Mutating an antibody Fv against a Hoeflea rhodanese domain-containing protein

Target, a rhodanese domain-containing protein from Hoeflea: MSQNHNQTSISPVDLANEPDRWIVIDVRKPTARLASGLAMPGAVWRHPFDAANWADAYRGMRVAVCCVHGHEVSQAVRGFMADTGIEAVIVEGGFEAWKAAGLPVTPVERADV

Starting Fv, numbered sequentially along each chain: VH: EVQLVESGGGLVQPGGSLRLSCAASGFTISKYDIHWVRQAPGKGLEWVGLIDYDTGALIYDPKFQDRATISADNSKNTAYLQMNSLRAEDTAVYYCAREYAFYFDYWGQGTLVTVSS VL: DIQMTQSPSSLSASVGDRVTITCRASRDIKYGFNWYQQKPGKAPKVLIYYAKKLAEGVPSRFSGSGSGTDYTLTISSLQPEDFATYYCLQNYDDDYTFGQGTKVEIK

Co-folded model of the target and the binder:
Amino acid sequence: MSQNHNQTSISPVDLANEPDRWIVIDVRKPTARLASGLAMPGAVWRHPFDAANWADAYRGMRVAVCCVHGHEVSQAVRGFMADTGIEAVIVEGGFEAWKAAGLPVTPVERADV
Amino acid sequence: EVQLVESGGGLVQPGGSLRLSCAASGFTISKYDIHWVRQAPGKGLEWVGLIDYDTGALIYDPKFQDRATISADNSKNTAYLQMNSLRAEDTAVYYCAREYAFYFDYWGQGTLVTVSS
Amino acid sequence: DIQMTQSPSSLSASVGDRVTITCRASRDIKYGFNWYQQKPGKAPKVLIYYAKKLAEGVPSRFSGSGSGTDYTLTISSLQPEDFATYYCLQNYDDDYTFGQGTKVEIK
């Protein structure tokens, strides 16, 4: 892992052990999220391609960005945020690693009812 | 080494059907979205559709919705494209492509389908 | 349905020239946008994803810009291996759309 103030990722277990220190942003595309039917408890969904409209609301917060597998999708979103001065880390291995670690999940709710 | 190989092209009469295969090696096909893209001779790229391997969800360009079927067989590490009611304008090289992290990182070399009487 | 209008359809340029290719989406697609290069007889190869991120192994003379409806691929100093056809792709929607392509030819 990188040094604390240079951190770019967090493991699912470490994230789960500090639930009050992190805002978790789920950046899976809607189809992947709905098809899974499951999410990390307390995660807020934001569209991965719309970061220009939502990212600034998280300035100065401790943010963890989560996609399906924790690779280029969350790295692209984190990179955009870093380029605009907003610190964020990726969830290592994404939502799939969260599930594989046996951590809690919640059903996806359609916010638009 | 990641590799995709299309097969099943050839000469087909108008009104006929084709079933193309996309054999994957060097990765497990069920961990990636697989897309089909075609290109008529001298023309541009045209997206046909995808299979989402996490869920098996299928998405097509609307103009193929009623006559294309994408499927997969995990035991053979292979995806398929079935197209029916073929016409001359379906003559094209058909590619399969793996999507990873918002782009197509690996493509097959394509298989030519010719629809001619 | 998102339409992608790519221009020009072709251009002629010399080695060392700065080349720009544009693509316009029929609506705002944010960063759901790629650029691909295709040489004759070969499958396409990604150059740019997320509108401006350079793909692994792509030379730094390629750059992408745009984030709304207007997107640009720039080649800062054209090389002999850059003579090819270039395609834009939107992947903002569930159903993807390519532009018509731009052929870059040697002058």
């Amino acid at each position: 892992m990188s040094q604390n103030h240079n951190q770019t990722s967090i493991s699912p277990v470490d994230l789960a052990n500090e639930p009050d220190r992190w805002i978790v942003i789920d950046v899976r595309k809607p189809t992947a999220r709905l098809a899974s039917g499951l999410a990390m408890p307390g995660a807020v969904w934001r569209h991965p391609f719309d970061a220009a409209n939502w990212a600034d609301a998280y300035r100065g917060m401790r943010v963890a960005v989560c996609c399906v597998h924790g690779h280029e999708v969350s790295q692209a979103v984190r990179g955009f945020m870093a380029d605009t001065g907003i610190e964020a880390v990726i969830v290592e291995g994404g939502f799939e690693a969260w599930k594989a670690a046996g951590l809690p999940v919640t059903p996806v709710e359609r916010a638009d009812v | 080494e990641v590799q995709l190989v299309e097969s099943g092209g050839g000469l087909v009469q108008p009104g006929g059907s084709l079933r193309l295969s996309c054999a994957a090696s060097g990765f497990t096909i069920s961990k990636y979205d697989i897309h089909w893209v075609r290109q008529a001779p001298g023309k541009g790229l045209e997206w046909v559709g995808l299979i989402d391997y996490d869920t098996g969800a299928l998405i097509y360009d609307p103009k193929f919705q009623d006559r294309a079927t994408i499927s997969a067989d995990n035991s053979k590490n292979t995806a398929y494209l079935q197209m029916n009611s073929l016409r001359a304008e379906d003559t094209a090289v058909y590619y399969c492509a793996r999507e990873y992290a918002f782009y197509f990182d690996y493509w097959g070399q394509g298989t030519l389908v010719t629809v001619s009487s | 349905d998102i339409q992608m209008t790519q221009s020009p359809s072709s251009l002629s340029a010399s080695v060392g020239d700065r080349v720009t290719i544009t693509c316009r989406a029929s609506r705002d697609i944010k960063y759901g946008f790629n650029w691909y290069q295709q040489k004759p007889g070969k499958a396409p190869k990604v150059l740019i994803y997320y509108a401006k991120k350079l793909a692994e192994g792509v030379p730094s003379r390629f750059s992408g810009s745009g984030s709304g409806t207007d997107y640009t691929l720039t080649i800062s100093s054209l090389q002999p291996e850059d003579f090819a056809t270039y395609y834009c792709l939107q992947n903002y929607d569930d159903d993807y759309t390519f532009g018509q392509g731009t052929k870059v030819e040697i002058k």

All structures came from models, and their effects on binding were predicted rather than measured.

The first candidate carried light Y49→F, at a framework tyrosine that had no steady contact with the target. Predicted affinity was essentially unchanged, and the starting Fv remained the parent sequence. The phenylalanine made no steady contact either, so the missing hydroxyl apparently mattered little.

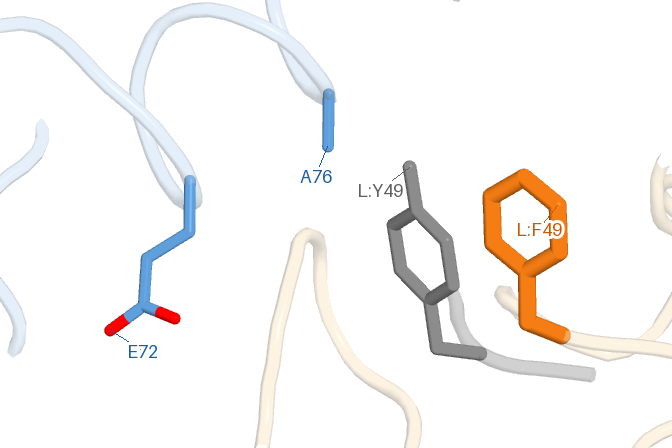
Light Y49→F with target E72 and A76, showing the old side chain in gray, the new one in orange and target residues in blue, as in every close-up. Only one of the repeated predictions is pictured each time, with dashes for its possible hydrogen bonds; some don't hold up in repeat predictions, and the text doesn't count them.

Next came heavy D54→E + heavy Y100→W + light K53→R + light D94→V. Heavy D54 had rested against target V68, heavy Y100 against target E72 and light D94 against target T31, while light K53 grazed target G79, F80 and D83. The combination was predicted to destabilize the complex and was dropped. It yielded no reliable binding geometry, and no single mutation could be blamed.

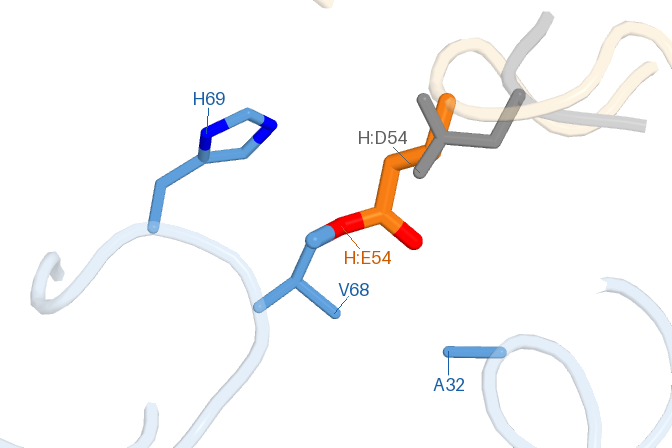
Heavy D54→E with target A32, V68 and H69.

Light N91→Y altered a CDR-L3 residue that touched target F49 and hydrogen-bonded through its backbone to target K29. This candidate came out behind in the prediction. It could not be placed on the target with confidence, perhaps because the space beside target F49 was too small for a second ring.

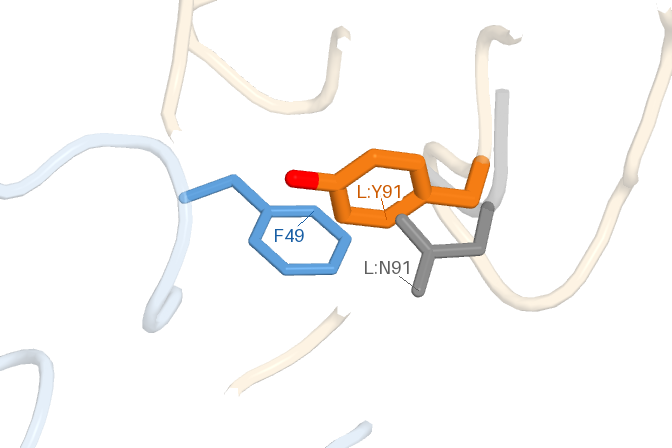
Light N91→Y with target F49.

Light Y50→R replaced a CDR-L2 tyrosine that lay against target F49 and F80 and hydrogen-bonded to the backbone of target P48. The result was a predicted loss, with no dependable pose. A flexible, charged arginine was probably a poor substitute for a ring among aromatic neighbors in this arrangement.

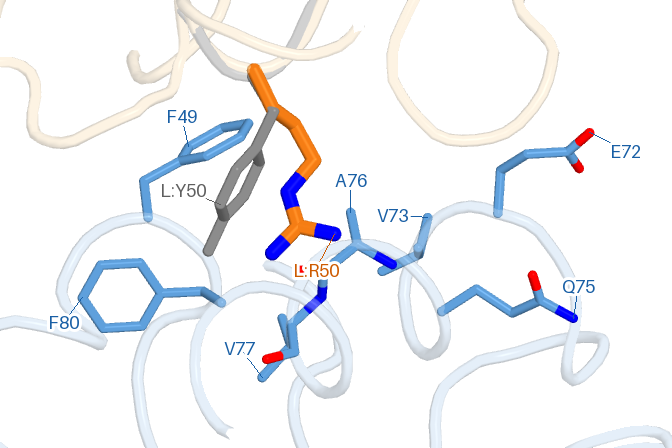
Light Y50→R, laid onto the parent's pose, with target F49, E72, V73, Q75, A76, V77 and F80.

Light Y50→F removed only the hydroxyl from the same tyrosine, the group best suited to bonding with the target P48 backbone. Predicted affinity was lower, and the binding geometry was again uncertain. The ring alone seemed insufficient, which suggested that the hydrogen bond helped hold the parent's pose.

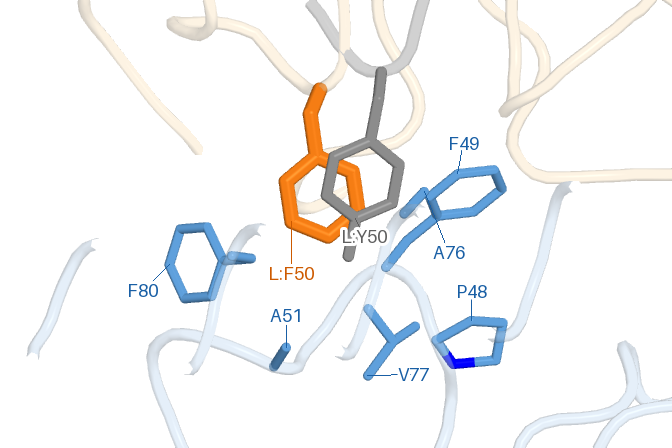
Light Y50→F with target P48, F49, A51, A76, V77 and F80.

Heavy Y100→W was then tested alone, at the CDR-H3 position that leaned on target E72. It came out about level with the parent sequence in the prediction and was not kept. Tryptophan retained the contact and also reached target Q75, but extra ring surface against polar side chains apparently offered little. The earlier loss in a set containing this mutation therefore probably involved the others.

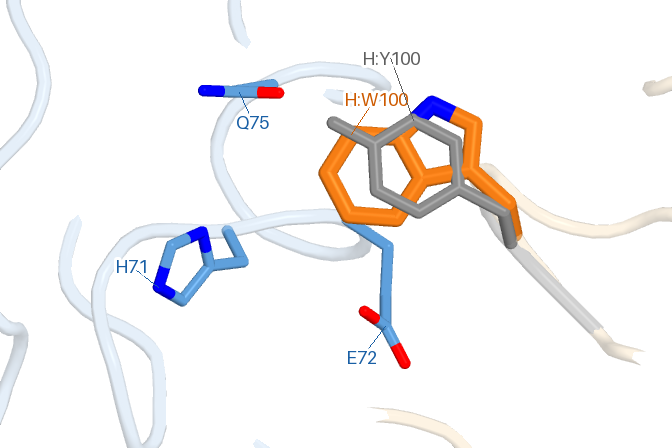
Heavy Y100→W with target H71, E72 and Q75, the parent being laid onto the new pose.

Another candidate combined light Y31→F + light Y49→N + light Y50→W + light K53→I. Light Y31, in CDR-L1, had touched target A52 and F80 and shared a backbone-to-backbone hydrogen bond with target F49. Light Y50 held target P48, F49 and F80, while light Y49 and K53 made little or no contact. The set was predicted to destabilize the complex. No trustworthy pose emerged. Losing light Y50 was a plausible cause, though it was not isolated.

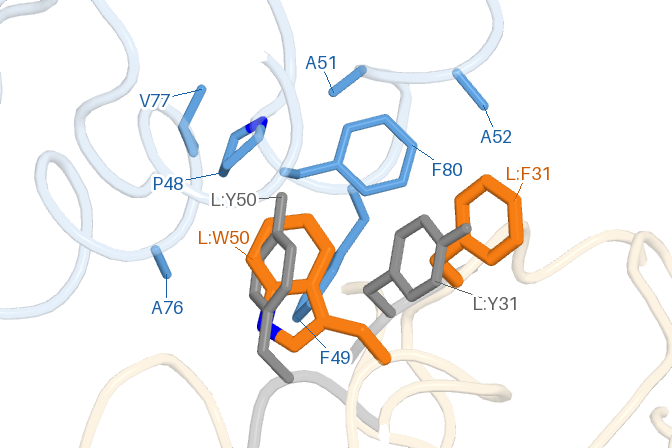
Light Y50→W + light Y31→F with target P48, F49, A51, A52, A76, V77 and F80.

Heavy F102→L + light Y31→F + light Y50→K + light D93→W followed. Heavy F102, in CDR-H3, had nestled against target P48, F49 and V73. Light Y31 and Y50 both met target F49 and F80, and light D93 brushed target K29. Predicted affinity stayed about the same, and the parent sequence was retained.

The Fv, however, sat differently. Heavy L102 met target H47 and F49, light F31 met target D50, and light W93 reached target W45. Light K50 lay along target F49 and hydrogen-bonded to its backbone. Tyrosine at light 50 thus appeared to be a need of the original pose, which a different arrangement could do without.

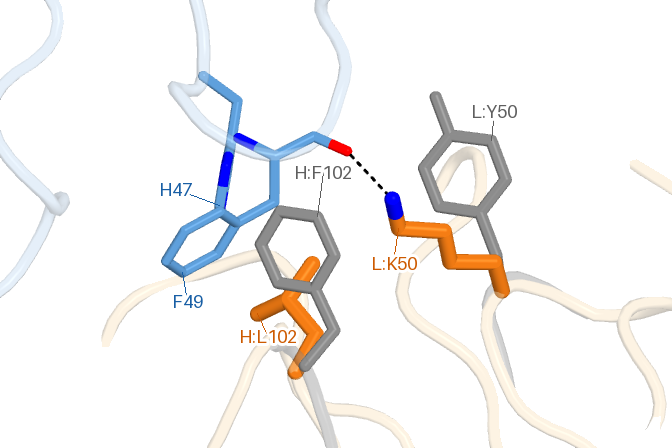
Heavy F102→L + light Y50→K with target H47 and F49, the parent being laid onto the new pose.

Light D94→R reversed the charge of a CDR-L3 residue that touched target T31. The prediction put it behind the parent sequence, and its placement was unreliable. With target K29 nearby, arginine may have turned an attraction into a repulsion. The valine tried here earlier had also removed the negative charge.

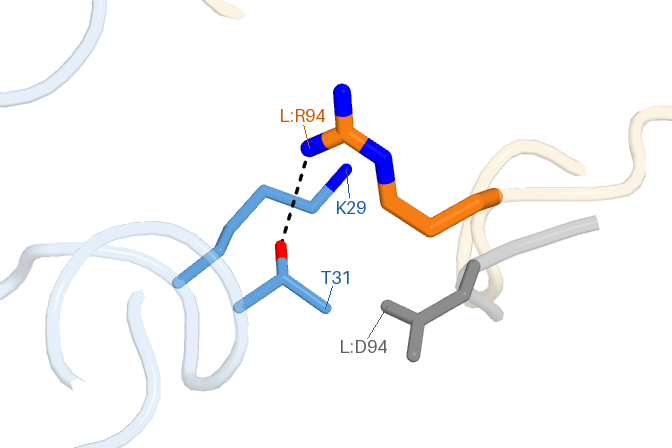
Light D94→R with target K29 and T31.

Light G32→Y added a large side chain where a CDR-L1 glycine had only skimmed target F49. This was a predicted loss, and no convincing pose was found. The glycine probably left room for the target loop to approach, so its sparse contact need not have signaled a cavity to fill.

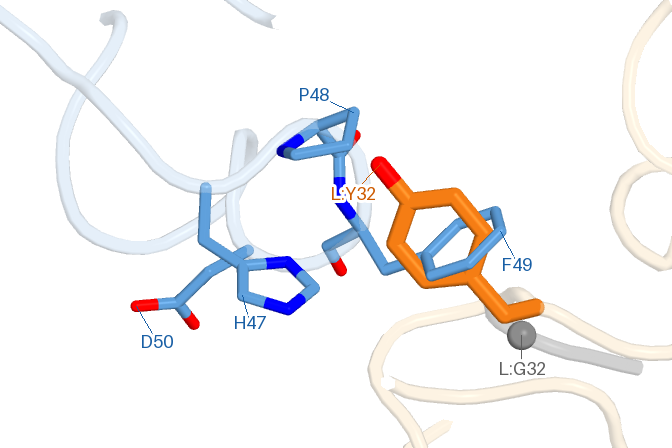
Light G32→Y, laid onto the parent's pose, with target H47, P48, F49 and D50.

The next candidate was heavy Y100→N + heavy A101→L + light K30→R + light D93→K. Both heavy residues had lain against target E72, light K30 formed a salt bridge with target D50, and light D93 was at the fringe of target K29. Predicted affinity fell, and the pose was unresolved. Leucine may have crowded the target helix, or the new lysine may have repelled target K29, but these effects could not be separated.

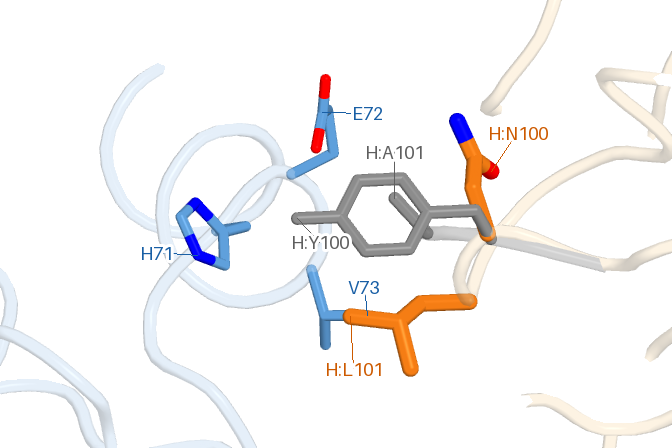
Heavy A101→L + heavy Y100→N, laid onto the parent's pose, with target H71, E72 and V73.

Light Y31→L changed the tyrosine that touched target A52 and F80 and bonded to the target F49 backbone. It brought a large predicted gain and became the parent sequence. Leucine kept the backbone hydrogen bond and the contact with target F80, but lay against target F49 in place of A52. A compact, branched, nonpolar side chain probably fitted these two rings more snugly. Phenylalanine had been tried here only alongside other mutations, so its own effect remained unknown.

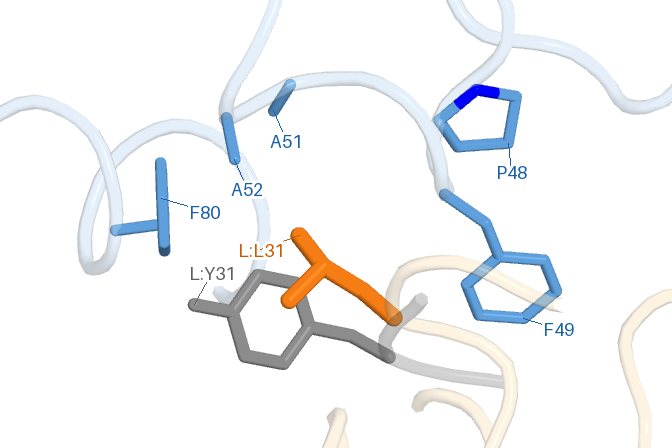
Light Y31→L with target P48, F49, A51, A52 and F80.

On this new parent sequence, heavy A101→P replaced the alanine beside target E72. The mutation was predicted to destabilize the complex and was discarded. Proline still touched target E72, but a hydrogen bond between light D94 and target T31 disappeared. Its constrained backbone may have shifted CDR-H3 and the seating of the Fv, although the local contacts did not explain the loss.

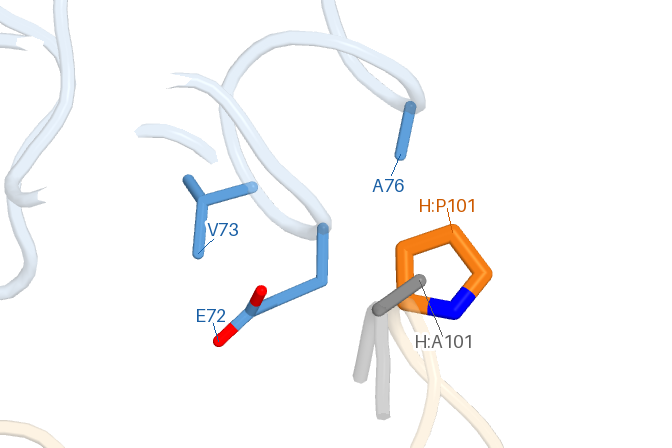
Heavy A101→P with target E72, V73 and A76.

Light K30→G removed a CDR-L1 side chain that now touched target F49 and D50 and formed a salt bridge with the latter. Predicted affinity was higher, and the mutation joined the parent sequence. Glycine only grazed target F49, and the backbone bond from light N91 to target K29 was lost. However, light Y92 gained contact with target D50, including a hydrogen bond. Exposed salt bridges often contribute little, and removing the lysine may have let the tyrosine become a better partner.

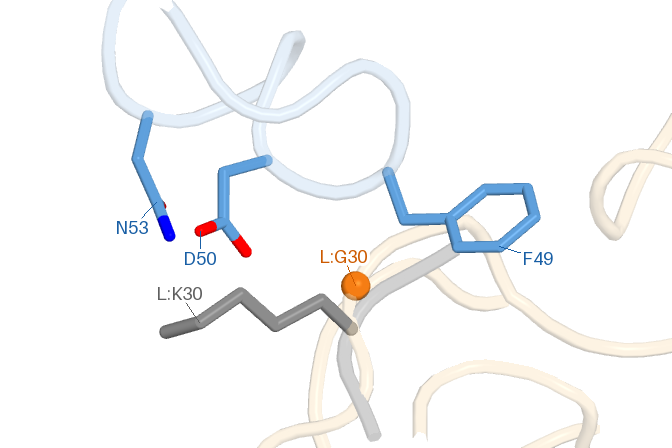
Light K30→G with target F49, D50 and N53.

Heavy T55→D + heavy Y100→S + light K53→R + light N91→G came next. Heavy T55, in CDR-H2, had touched target A35, heavy Y100 target E72 and light N91 target F49, while light K53 by now had no steady contact. The candidate came out ahead in the prediction, and all four mutations were carried forward.

Heavy D55 stayed against target A35, and light R53 reached target A76. Heavy S100 and light G91 kept only faint contact with their predecessors' partners. Relief of crowding at light 91 would fit the predicted loss with tyrosine there, but no mutation could be credited alone. Light K53→R had, after all, also appeared in a set that fell behind.

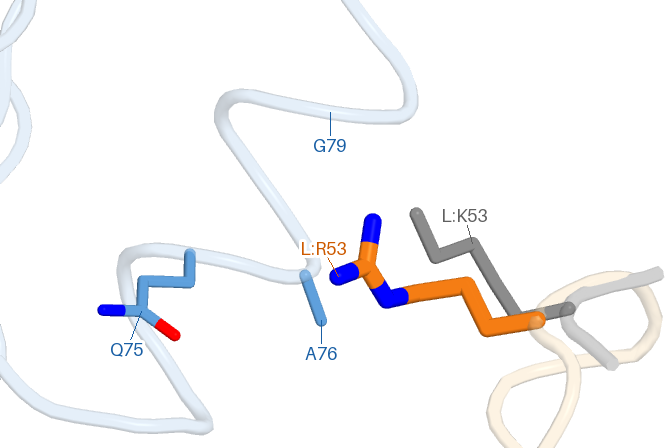
Light K53→R with target Q75, A76 and G79.

Heavy Y103→K replaced a CDR-H3 tyrosine that hydrogen-bonded to target E72. Predicted affinity hardly moved, so the parent sequence stood. Lysine formed a salt bridge with the same glutamate, while heavy F102 gained contact with target K29 and lost it with target A76. One polar interaction seemed to have been traded for another of similar worth.

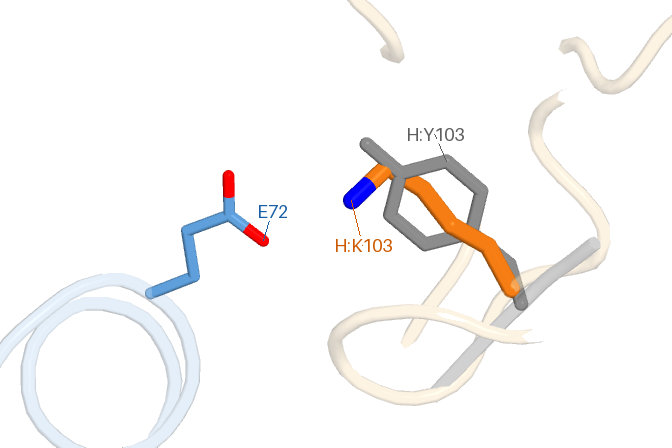
Heavy Y103→K with target E72.

The best design overall carried heavy T55→D + heavy Y100→S + light K30→G + light Y31→L + light K53→R + light N91→G. It came out far ahead of the starting Fv in the prediction, with a confidently modelled interface.

Its sequence was: VH: EVQLVESGGGLVQPGGSLRLSCAASGFTISKYDIHWVRQAPGKGLEWVGLIDYDDGALIYDPKFQDRATISADNSKNTAYLQMNSLRAEDTAVYYCARESAFYFDYWGQGTLVTVSS VL: DIQMTQSPSSLSASVGDRVTITCRASRDIGLGFNWYQQKPGKAPKVLIYYAKRLAEGVPSRFSGSGSGTDYTLTISSLQPEDFATYYCLQGYDDDYTFGQGTKVEIK

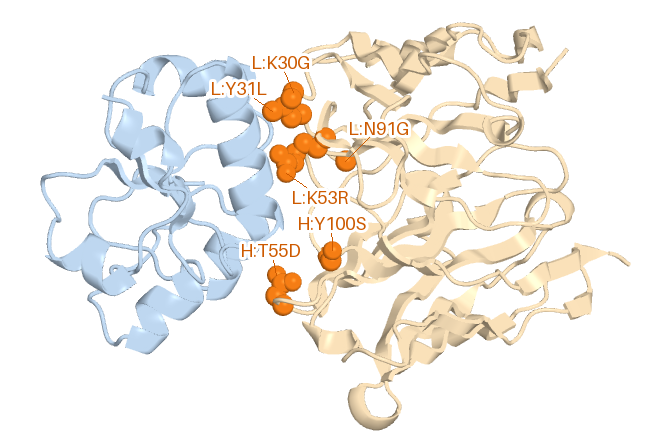
The whole final complex, with the target in pale blue, the binder in pale orange and side chains that differ from the start as orange spheres.

The predictions favored a binder that surrounded target F49 and covered the neighboring helix face at target V73, A76, V77 and F80. Heavy F102 supplied a nonpolar ring, and light 31 did best as leucine, with its backbone bonded to target F49. In this pose light 50 needed tyrosine, pairing a ring with a hydrogen bond to the target P48 backbone. Around that core, the favored design offered polar partners: light Y92 for target D50, heavy Y103 or a lysine there for target E72, and an acidic light D94, which ended in a salt bridge with target K29.

Small residues suited light 30, 32 and 91 and heavy 101. The predictions argued against large rings at light 32 or 91, proline at heavy 101, arginine at light 94, and replacing light Y50 on its own. They favored a close nonpolar fit around target F49, while extra ring surface or a new salt bridge at target E72 brought no clear predicted gain.